Scientist: The target is the YmcA protein from Brochothrix, with this sequence: MFSEEDILNKTAELTAAIQRTEEVAFYREVEKQIENNQKIATRIASIKALQKEVVNLEHYKKVNAAKAINDEIDAIQASINELPIVQQFRQSQVDVNELLQLMMRNMTLAVNNEMEEPTNR

The starting minibinder is: NEILEELSSLMSLVRKYFRQYKDDIDDDDDDDDDDDEDEAEAILAGIIKAVAKAFVLAVIGAEEKKNNQ

Folding the sequences together gives this model.
């Protein structure tokens, strides 16, 4: 007899196995390092302050001043993207997404075989 | 490799559960197939969605439960 509890228990085992993969372990470690990175936090705080200034300047139709601040925001964002830990994070997101897509594709194939009624044997 | 083995085991359980559900409704009169097929498909989709959500949460963590945001 197969129950919802059996599915939930197997799912929990699988999620623990996912967390033990090199892809997910690396993603979570890099994400933790980004959260603790003072250079990133400082640059994000600067971007937030500049974004508020842009909103105010646009409200008063100061187009040239708003453009200058937006250019500064772009430069700070580029400096964040150049950081090796940020590049590692983006690669880790790609790797984890590929793992998840592989798992989703396998589930979809299993569902489609059940719903399509196998004709192969 | 280990992940695909565990996923195959999980999908086998899901398929057995789904077949067991379908066998129960097949013992009844088959004239009401449209409603039963919609309900069965919804149950399967719900299980798949719940499993997919669990996988995403395993990767990114439970953001709603983090105390140190």
């Amino acid at each position: 007899m197969f129950s919802e509890e059996d599915i939930l228990n197997k799912t929990a085992e699988l999620t623990a196995a996912i967390q033990r993969t090199e892809e997910v372990a690396f993603y979570r470690e890099v994400e933790k390092q980004i959260e603790n990175n003072q250079k990133i936090a400082t640059r994000i705080a600067s971007i937030k302050a500049l974004q508020k200034e842009v909103v105010n300047l646009e409200h008063y139709k100061k187009v040239n001043a708003a453009k200058a601040i937006n250019d500064e925001i772009d430069a700070i964002q580029a400096s964040i993207n150049e950081l090796p830990i940020v590049q590692q994070f983006r690669q880790s997101q790609v790797d984890v997404n590929e793992l998840l897509q592989l798992m989703m594709r396998n589930m979809t194939l299993a569902v489609n075989n059940e719903m399509e009624e196998p004709t192969n044997r | 490799n280990e992940i695909l083995e565990e996923l195959s085991s999980l999908m086998s359980l899901v398929r057995k559960y789904f077949r067991q559900y379908k066998d129960d409704i097949d013992d009844d009169d088959d004239d009401d197939d449209d409603d039963d097929e919609d309900e069965a498909e919804a149950i399967l989709a719900g299980i798949i969605k719940a499993v997919a959500k669990a996988f995403v949460l395993a990767v990114i963590g439970a953001e709603e439960k983090k105390n140190n945001q």

Colleague: All structures and effects of swaps here are inferred from computer predictions, not measured.

Scientist: What happens with Ser9Ala, Val59Ala and Lys66Leu in the binder?

Colleague: That variant ranks far lower than the start, which remains the parent sequence. It removes Ser9's hydrogen bond to target Lys10 and shortens Val59, which rests against target Tyr27, Val96 and Leu100. Lys66, in a loop, has no stable contact to lose. The variant cannot be placed reliably on the target, and no single swap can be blamed.

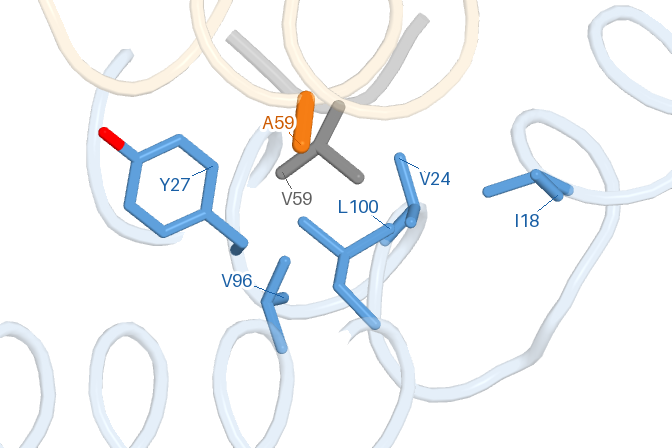
Val59Ala near target Tyr27, Val96 and Leu100, with the old side chain gray, the new one orange and target residues blue. Here and below, any dashes link polar atoms that lie close in one sampled model; the text follows the consensus of the predictions, so the two can differ.

Scientist: And Ile47Met with Ala54Leu, in the second helix?

Colleague: A large predicted loss, so both are dropped. In the parent sequence, Ile47 meets target Ile7, while Ala54 grazes target Thr11 and Thr15. Leucine might crowd those threonines, but the new binding arrangement is too uncertain to tell.

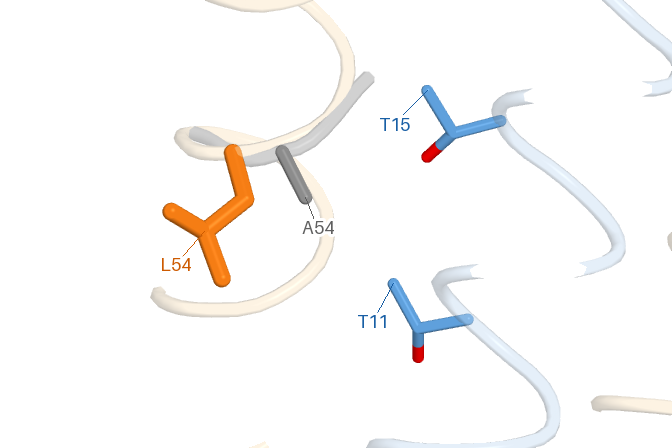
Ala54Leu beside target Thr11 and Thr15.

Scientist: What about Arg15Phe, in the first helix?

Colleague: It ranks higher and becomes the parent sequence. Arginine only brushes target Ala110 and Glu114, whereas phenylalanine lies against both and reaches target Val111. The added nonpolar packing probably helps. Elsewhere, binder Glu6 is no longer close to the like charge of target Glu13, though binder Arg19 loses its packing against Glu114.

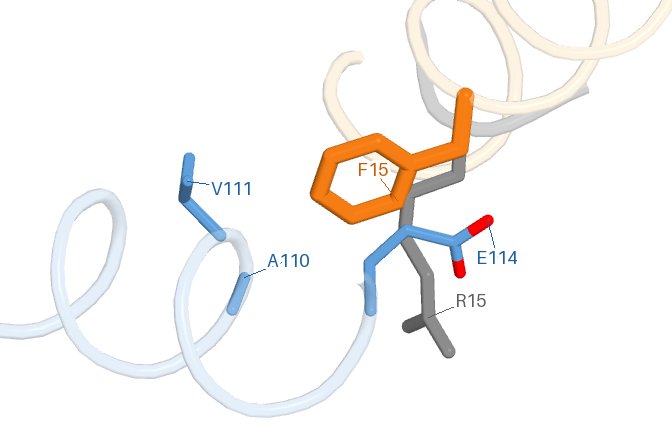
Arg15Phe with target Ala110, Val111 and Glu114.

Scientist: How do Leu4Val and Ile48Lys fare?

Colleague: The modelled interface deteriorates sharply, and neither is kept. Leu4 normally touches target Leu102, and Ile48 touches target Val111. Shortening one and charging the other plausibly spoils hydrophobic packing, although there is no dependable model of the new contacts.

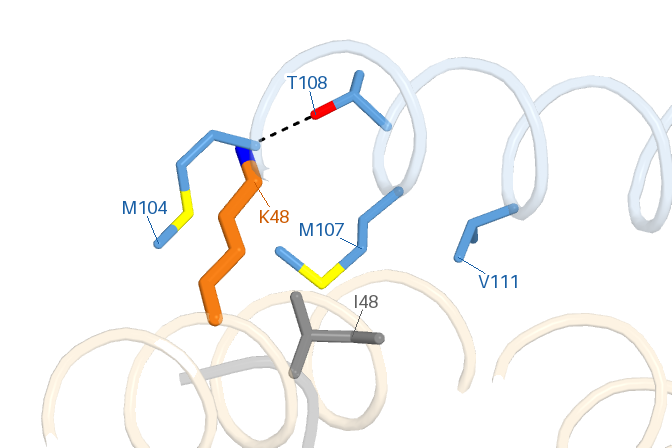
Ile48Lys near target Met107, Thr108 and Val111.

Scientist: And Phe18Leu with Gln20Asn?

Colleague: This is expected to be a much weaker binder, so the parent sequence stands. Phe18 rests on target Met115, and Gln20 hydrogen-bonds to the backbone of target Phe2. The smaller replacements may fall short of those partners, but their placement is unresolved.

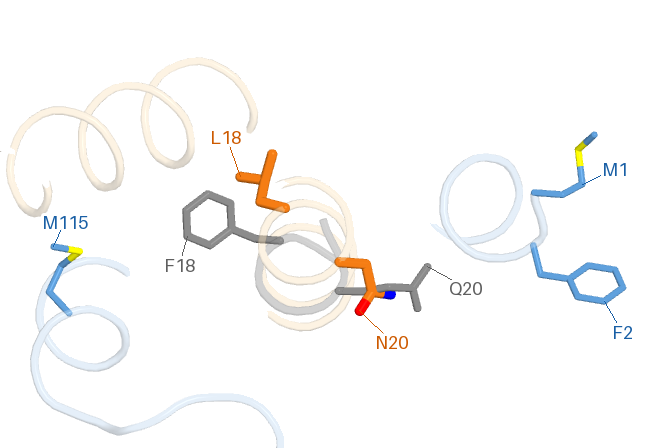
Gln20Asn and Phe18Leu with target Met1, Phe2 and Met115.

Scientist: What does Lys16Arg do?

Colleague: It is predicted to be neutral and is not adopted. Either positive side chain lies against target Phe2, so little changes locally. Binder Gln20 loses its hydrogen bond to that residue's backbone, at no evident net cost.

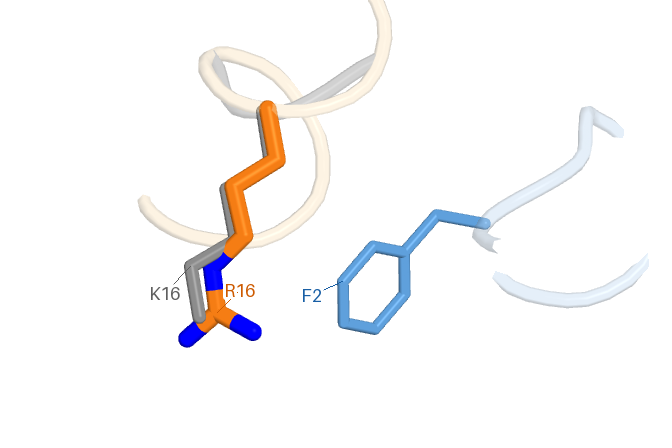
Lys16Arg beside target Phe2.

Scientist: What about Glu6Ile, Ala58Leu and Val59Asn together?

Colleague: They rank far lower and are discarded, with no trustworthy fit to the target. Glu6 only skims target Glu13, Leu14 and Ala17. Ala58, however, nestles against target Thr15 and Gln19 and makes backbone hydrogen bonds to target Gln19 and Arg28. Leucine may be too bulky there, while asparagine at 59 brings a polar amide to a hydrophobic patch.

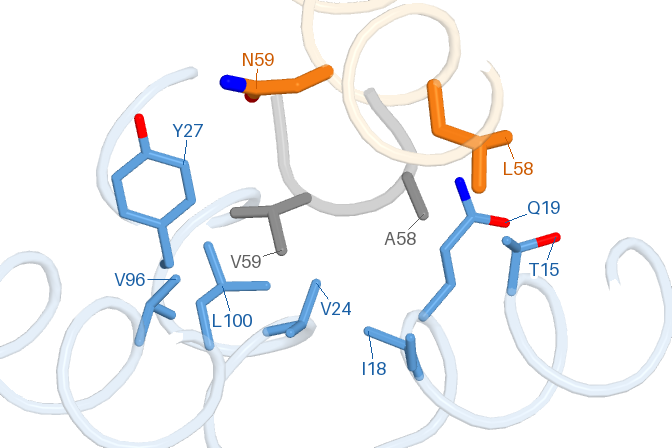
Ala58Leu and Val59Asn, laid onto the parent sequence's pose, near target Thr15, Gln19, Tyr27 and Leu100.

Scientist: And Lys16Ala with Val59Ala?

Colleague: The modelled interface improves, and both enter the parent sequence. Ala16 still touches target Phe2. Ala59 keeps target Leu100 while giving up Tyr27 and Val96. Meanwhile binder Ile60 picks up target Tyr27, Ile48 gains target Met107, and Gln20 gains target Met1. Smaller side chains may let their neighbours settle closer, though the credit cannot be divided. Evidently Val59Ala, also in the first variant, is not always harmful.

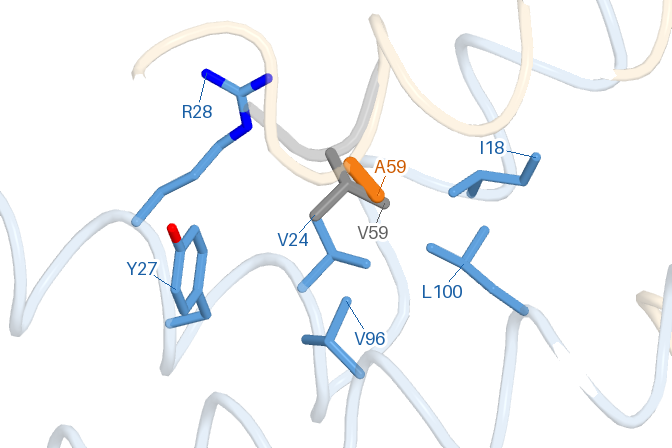
Val59Ala with target Tyr27, Val96 and Leu100.

Scientist: How about Ile60Leu and Gly61Glu, where the second helix ends?

Colleague: The pair is predicted to be strongly deleterious and is left behind. Ile60 supplies that Tyr27 contact, and Gly61, in the loop, lightly touches target Arg28. Reshaping the former or restricting the backbone at the latter could disturb this end, but no reliable complex emerges to show it.

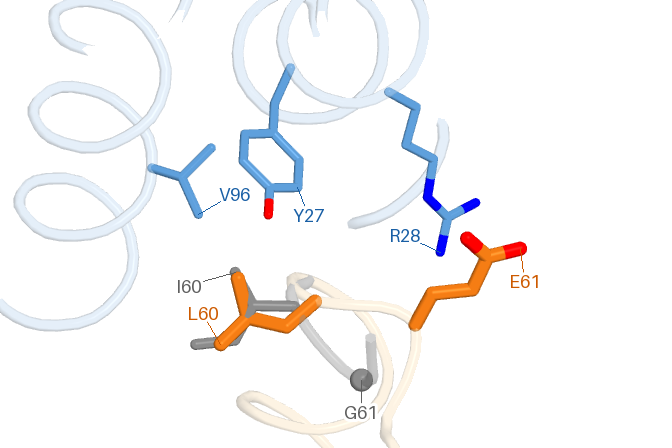
Ile60Leu and Gly61Glu near target Tyr27, Arg28 and Val96.

Scientist: What does Ser9Glu do alone?

Colleague: It ranks about level, so the parent sequence keeps serine. The hydrogen bond to target Lys10 becomes a salt bridge with some packing, and binder Leu4 gains target Asn106. Trading one polar interaction for another may bring little, since water competes for both.

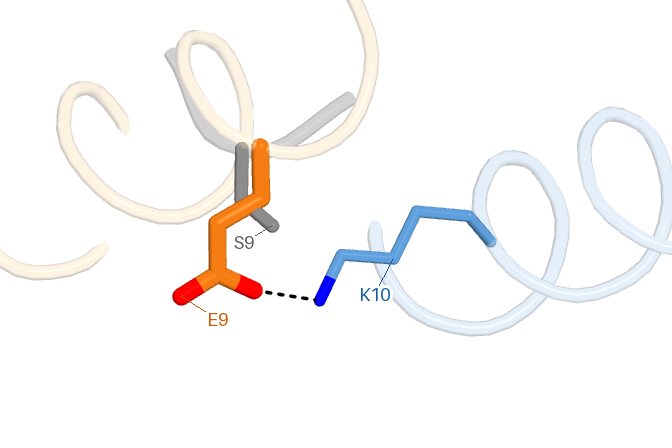
Ser9Glu beside target Lys10.

Scientist: And Gln20Trp?

Colleague: That is a predicted loss, and glutamine stays. Tryptophan leans on target Phe2 but gives up the backbone hydrogen bond and the contact with target Met1. Binder Leu13 also loses target Phe2 and Ile7. The large ring may unsettle this corner more than new contacts elsewhere, Leu4 with target Asn106 and Leu44 with target Met115, can repay.

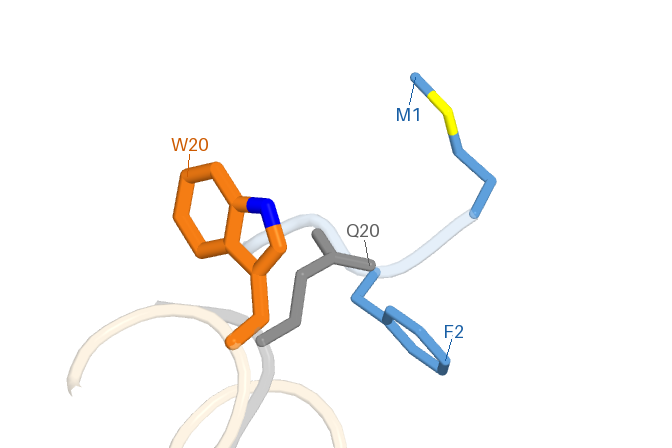
Gln20Trp with target Met1 and Phe2.

Scientist: What comes of Met11Trp, Phe15Tyr and Tyr17Met?

Colleague: The variant ranks far lower and is set aside. Met11 covers target Met107 and Ala110, Phe15 covers target Ala110, Val111 and Glu114, and Tyr17 spans target Phe2, Ser3, Glu4 and Ile7. Extra bulk at 11, a hydroxyl at 15 or the missing ring at 17 could each matter, and the predicted structure is too doubtful to separate them.

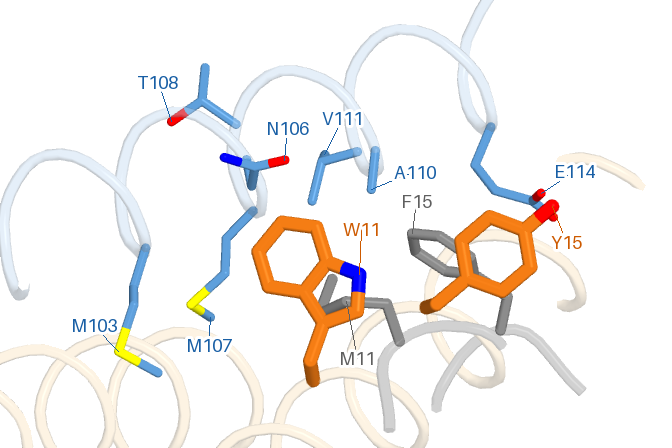
Met11Trp and Phe15Tyr, laid onto the parent sequence's pose, near target Met107, Ala110, Val111 and Glu114.

Scientist: And Leu4Glu with Gln20Phe?

Colleague: Much weaker binding is expected, so neither carries forward. The binder finds no convincing position. Glutamate puts a charge where leucine meets target Leu102, and phenylalanine, with no polar group, cannot replace glutamine's hydrogen bond to target Phe2.

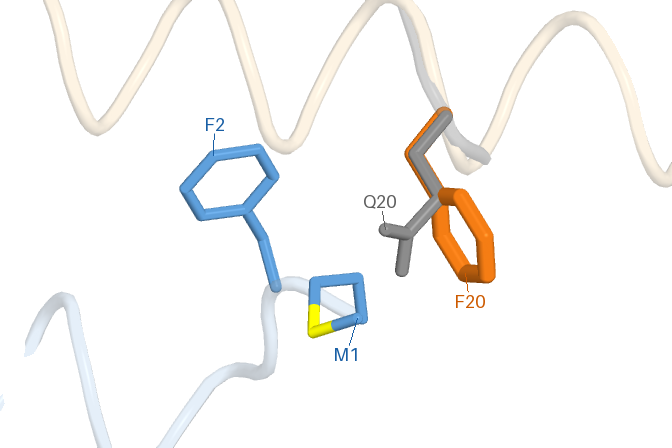
Gln20Phe near target Met1 and Phe2.

Scientist: What if Leu4Glu comes with Ala52Glu instead?

Colleague: The modelled interface deteriorates, and the parent sequence is unchanged. Glu4 of the binder loses target Leu102 and finds no lasting partner. Position 52 keeps target Met104 and adds Met107, and binder Glu2 forms a salt bridge with target Arg20. Losing the leucine may outweigh these additions, or a negative charge at 52 may itself be unhelpful.

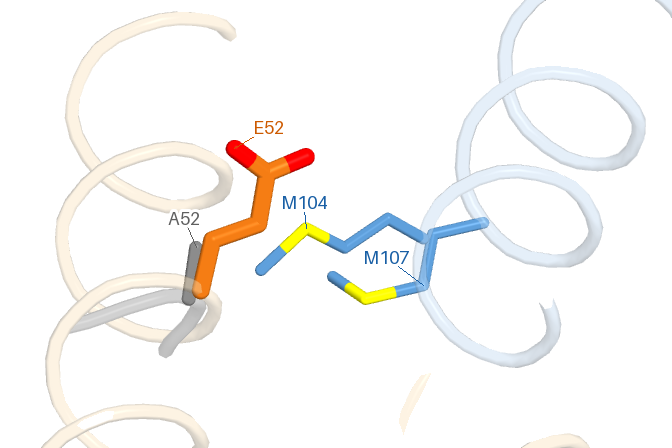
Ala52Glu beside target Met104 and Met107.

Scientist: How do Ser9Glu and Ala52Lys do?

Colleague: They are predicted to be beneficial, and both join the parent sequence. Glu9 again forms a salt bridge with target Lys10. Lys52 reaches target Met107 as well as Met104, probably using its long hydrocarbon stem. Binder Leu13 loses target Asp6 and Ile7, and Gln20 loses target Met1. Since Ser9Glu alone is neutral, the gain points to Ala52Lys, by itself or in concert with Glu9.

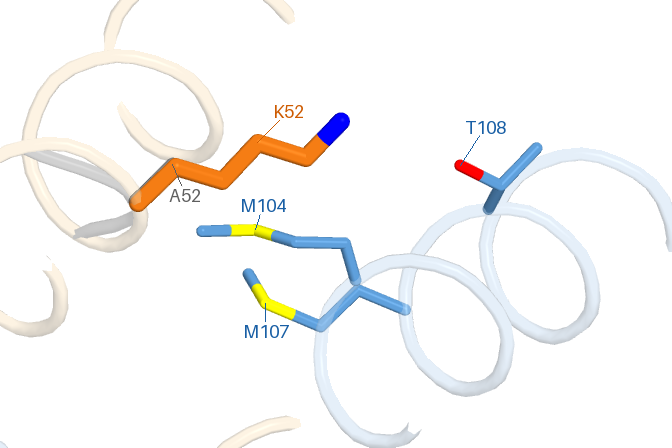
Ala52Lys with target Met104, Met107 and Thr108.

Scientist: What about Ile47Tyr, Phe55Leu and Leu57Met?

Colleague: The ranking hardly moves, and they are not retained. Where Ile47 now only grazes target Ile7, tyrosine presses against it and hydrogen-bonds to target Glu4, although binder Tyr17 loses its hold on that glutamate. Leu55 keeps target Leu14, Ile18 and Met103 but loses Thr15 and Met107. Met57 turns a glancing contact with target Arg28 into a backbone hydrogen bond. The gains and losses may simply cancel.

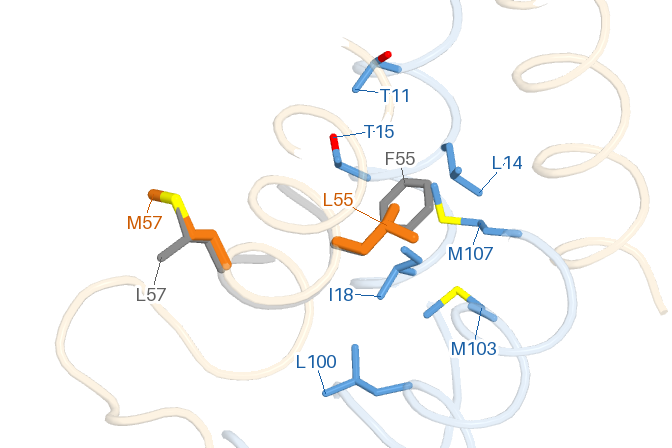
Phe55Leu and Leu57Met with target Leu14, Thr15, Ile18, Met103 and Met107.

Scientist: And Phe15Leu, Ile43Lys and Phe55Met?

Colleague: A predicted gain, making this the parent sequence. Leu15 keeps target Ala110 and Glu114 but lets go of Val111. Lys43 forms a salt bridge with target Glu4, where isoleucine has no regular partner. Met55 retains target Leu14, Ile18, Met103 and Met107, trading Thr15 for Met104. Binder Leu13 regains target Asp6 and Ile7, though Glu6 again nears target Glu13. The new charge pair and methionine's flexible fit are both plausible causes, but neither is isolated.

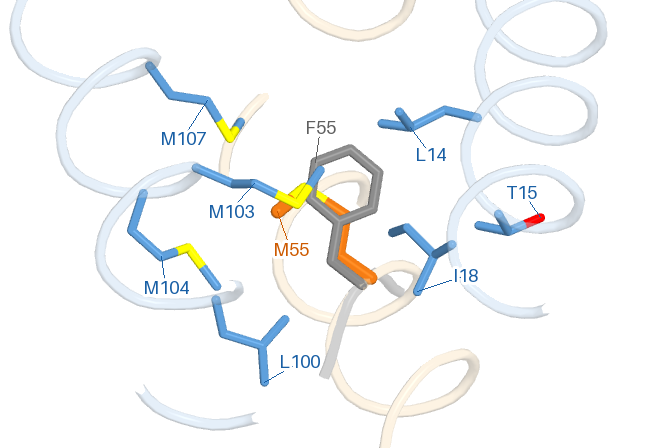
Phe55Met among target Leu14, Ile18, Met103, Met104 and Met107.

Scientist: What happens with Arg19Ala and Lys43Ile?

Colleague: That variant ranks far lower and is rejected. The swaps remove Arg19's salt bridge and packing with target Glu114 and Lys43's salt bridge with target Glu4, and the binder's placement becomes uncertain. Earlier parent sequences tolerate Ile43, which casts suspicion on Arg19Ala without proving it responsible.

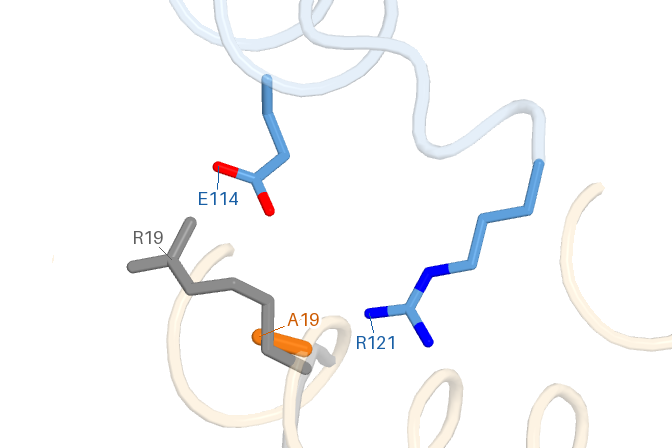
Arg19Ala near target Glu114 and Arg121.

Scientist: Which design is best overall?

Colleague: The one carrying Ser9Glu, Arg15Leu, Lys16Ala, Ile43Lys, Ala52Lys, Phe55Met and Val59Ala, which ranks far higher than the start: NEILEELSELMSLVLAYFRQYKDDIDDDDDDDDDDDEDEAEAKLAGIIKAVKKAMVLAAIGAEEKKNNQ

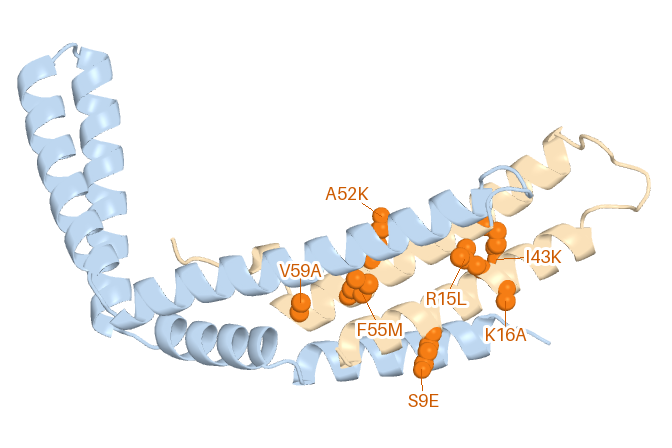
The final complex, with the target pale blue, the binder pale orange and side chains that differ from the start as orange spheres.

Scientist: So what does this target want from a binder?

Colleague: The predictions favor a hydrophobic face spread over two helices. Binder Ile3, Leu7, Leu10, Met11, Ile48, Val51 and Met55 together cover target Leu14, Ile18, Met103, Met107 and Val111, while Leu4 meets target Leu102. Binder Leu13 and Tyr17 cover target Phe2 and Ile7. Several of these positions are never varied, so their importance rests on modelled contacts alone.

The higher-ranking designs have phenylalanine or leucine at 15, a sizeable hydrophobic residue at 55, lysine at 52 and alanine at 16, 58 and 59. Around that core they keep Gln20 by the backbone of target Phe2, and pair Arg19 with target Glu114 and Lys43 with target Glu4. An extra salt bridge is no guarantee, as Ser9Glu shows.

The predictions argue against aromatic residues at 20, charges at 4 or 48, added bulk at 11, 54 or 58, and stripping the positive charges from 19 and 43 together. Apart from Gln20Trp, those warnings come from combined swaps, so they are less certain for any one position.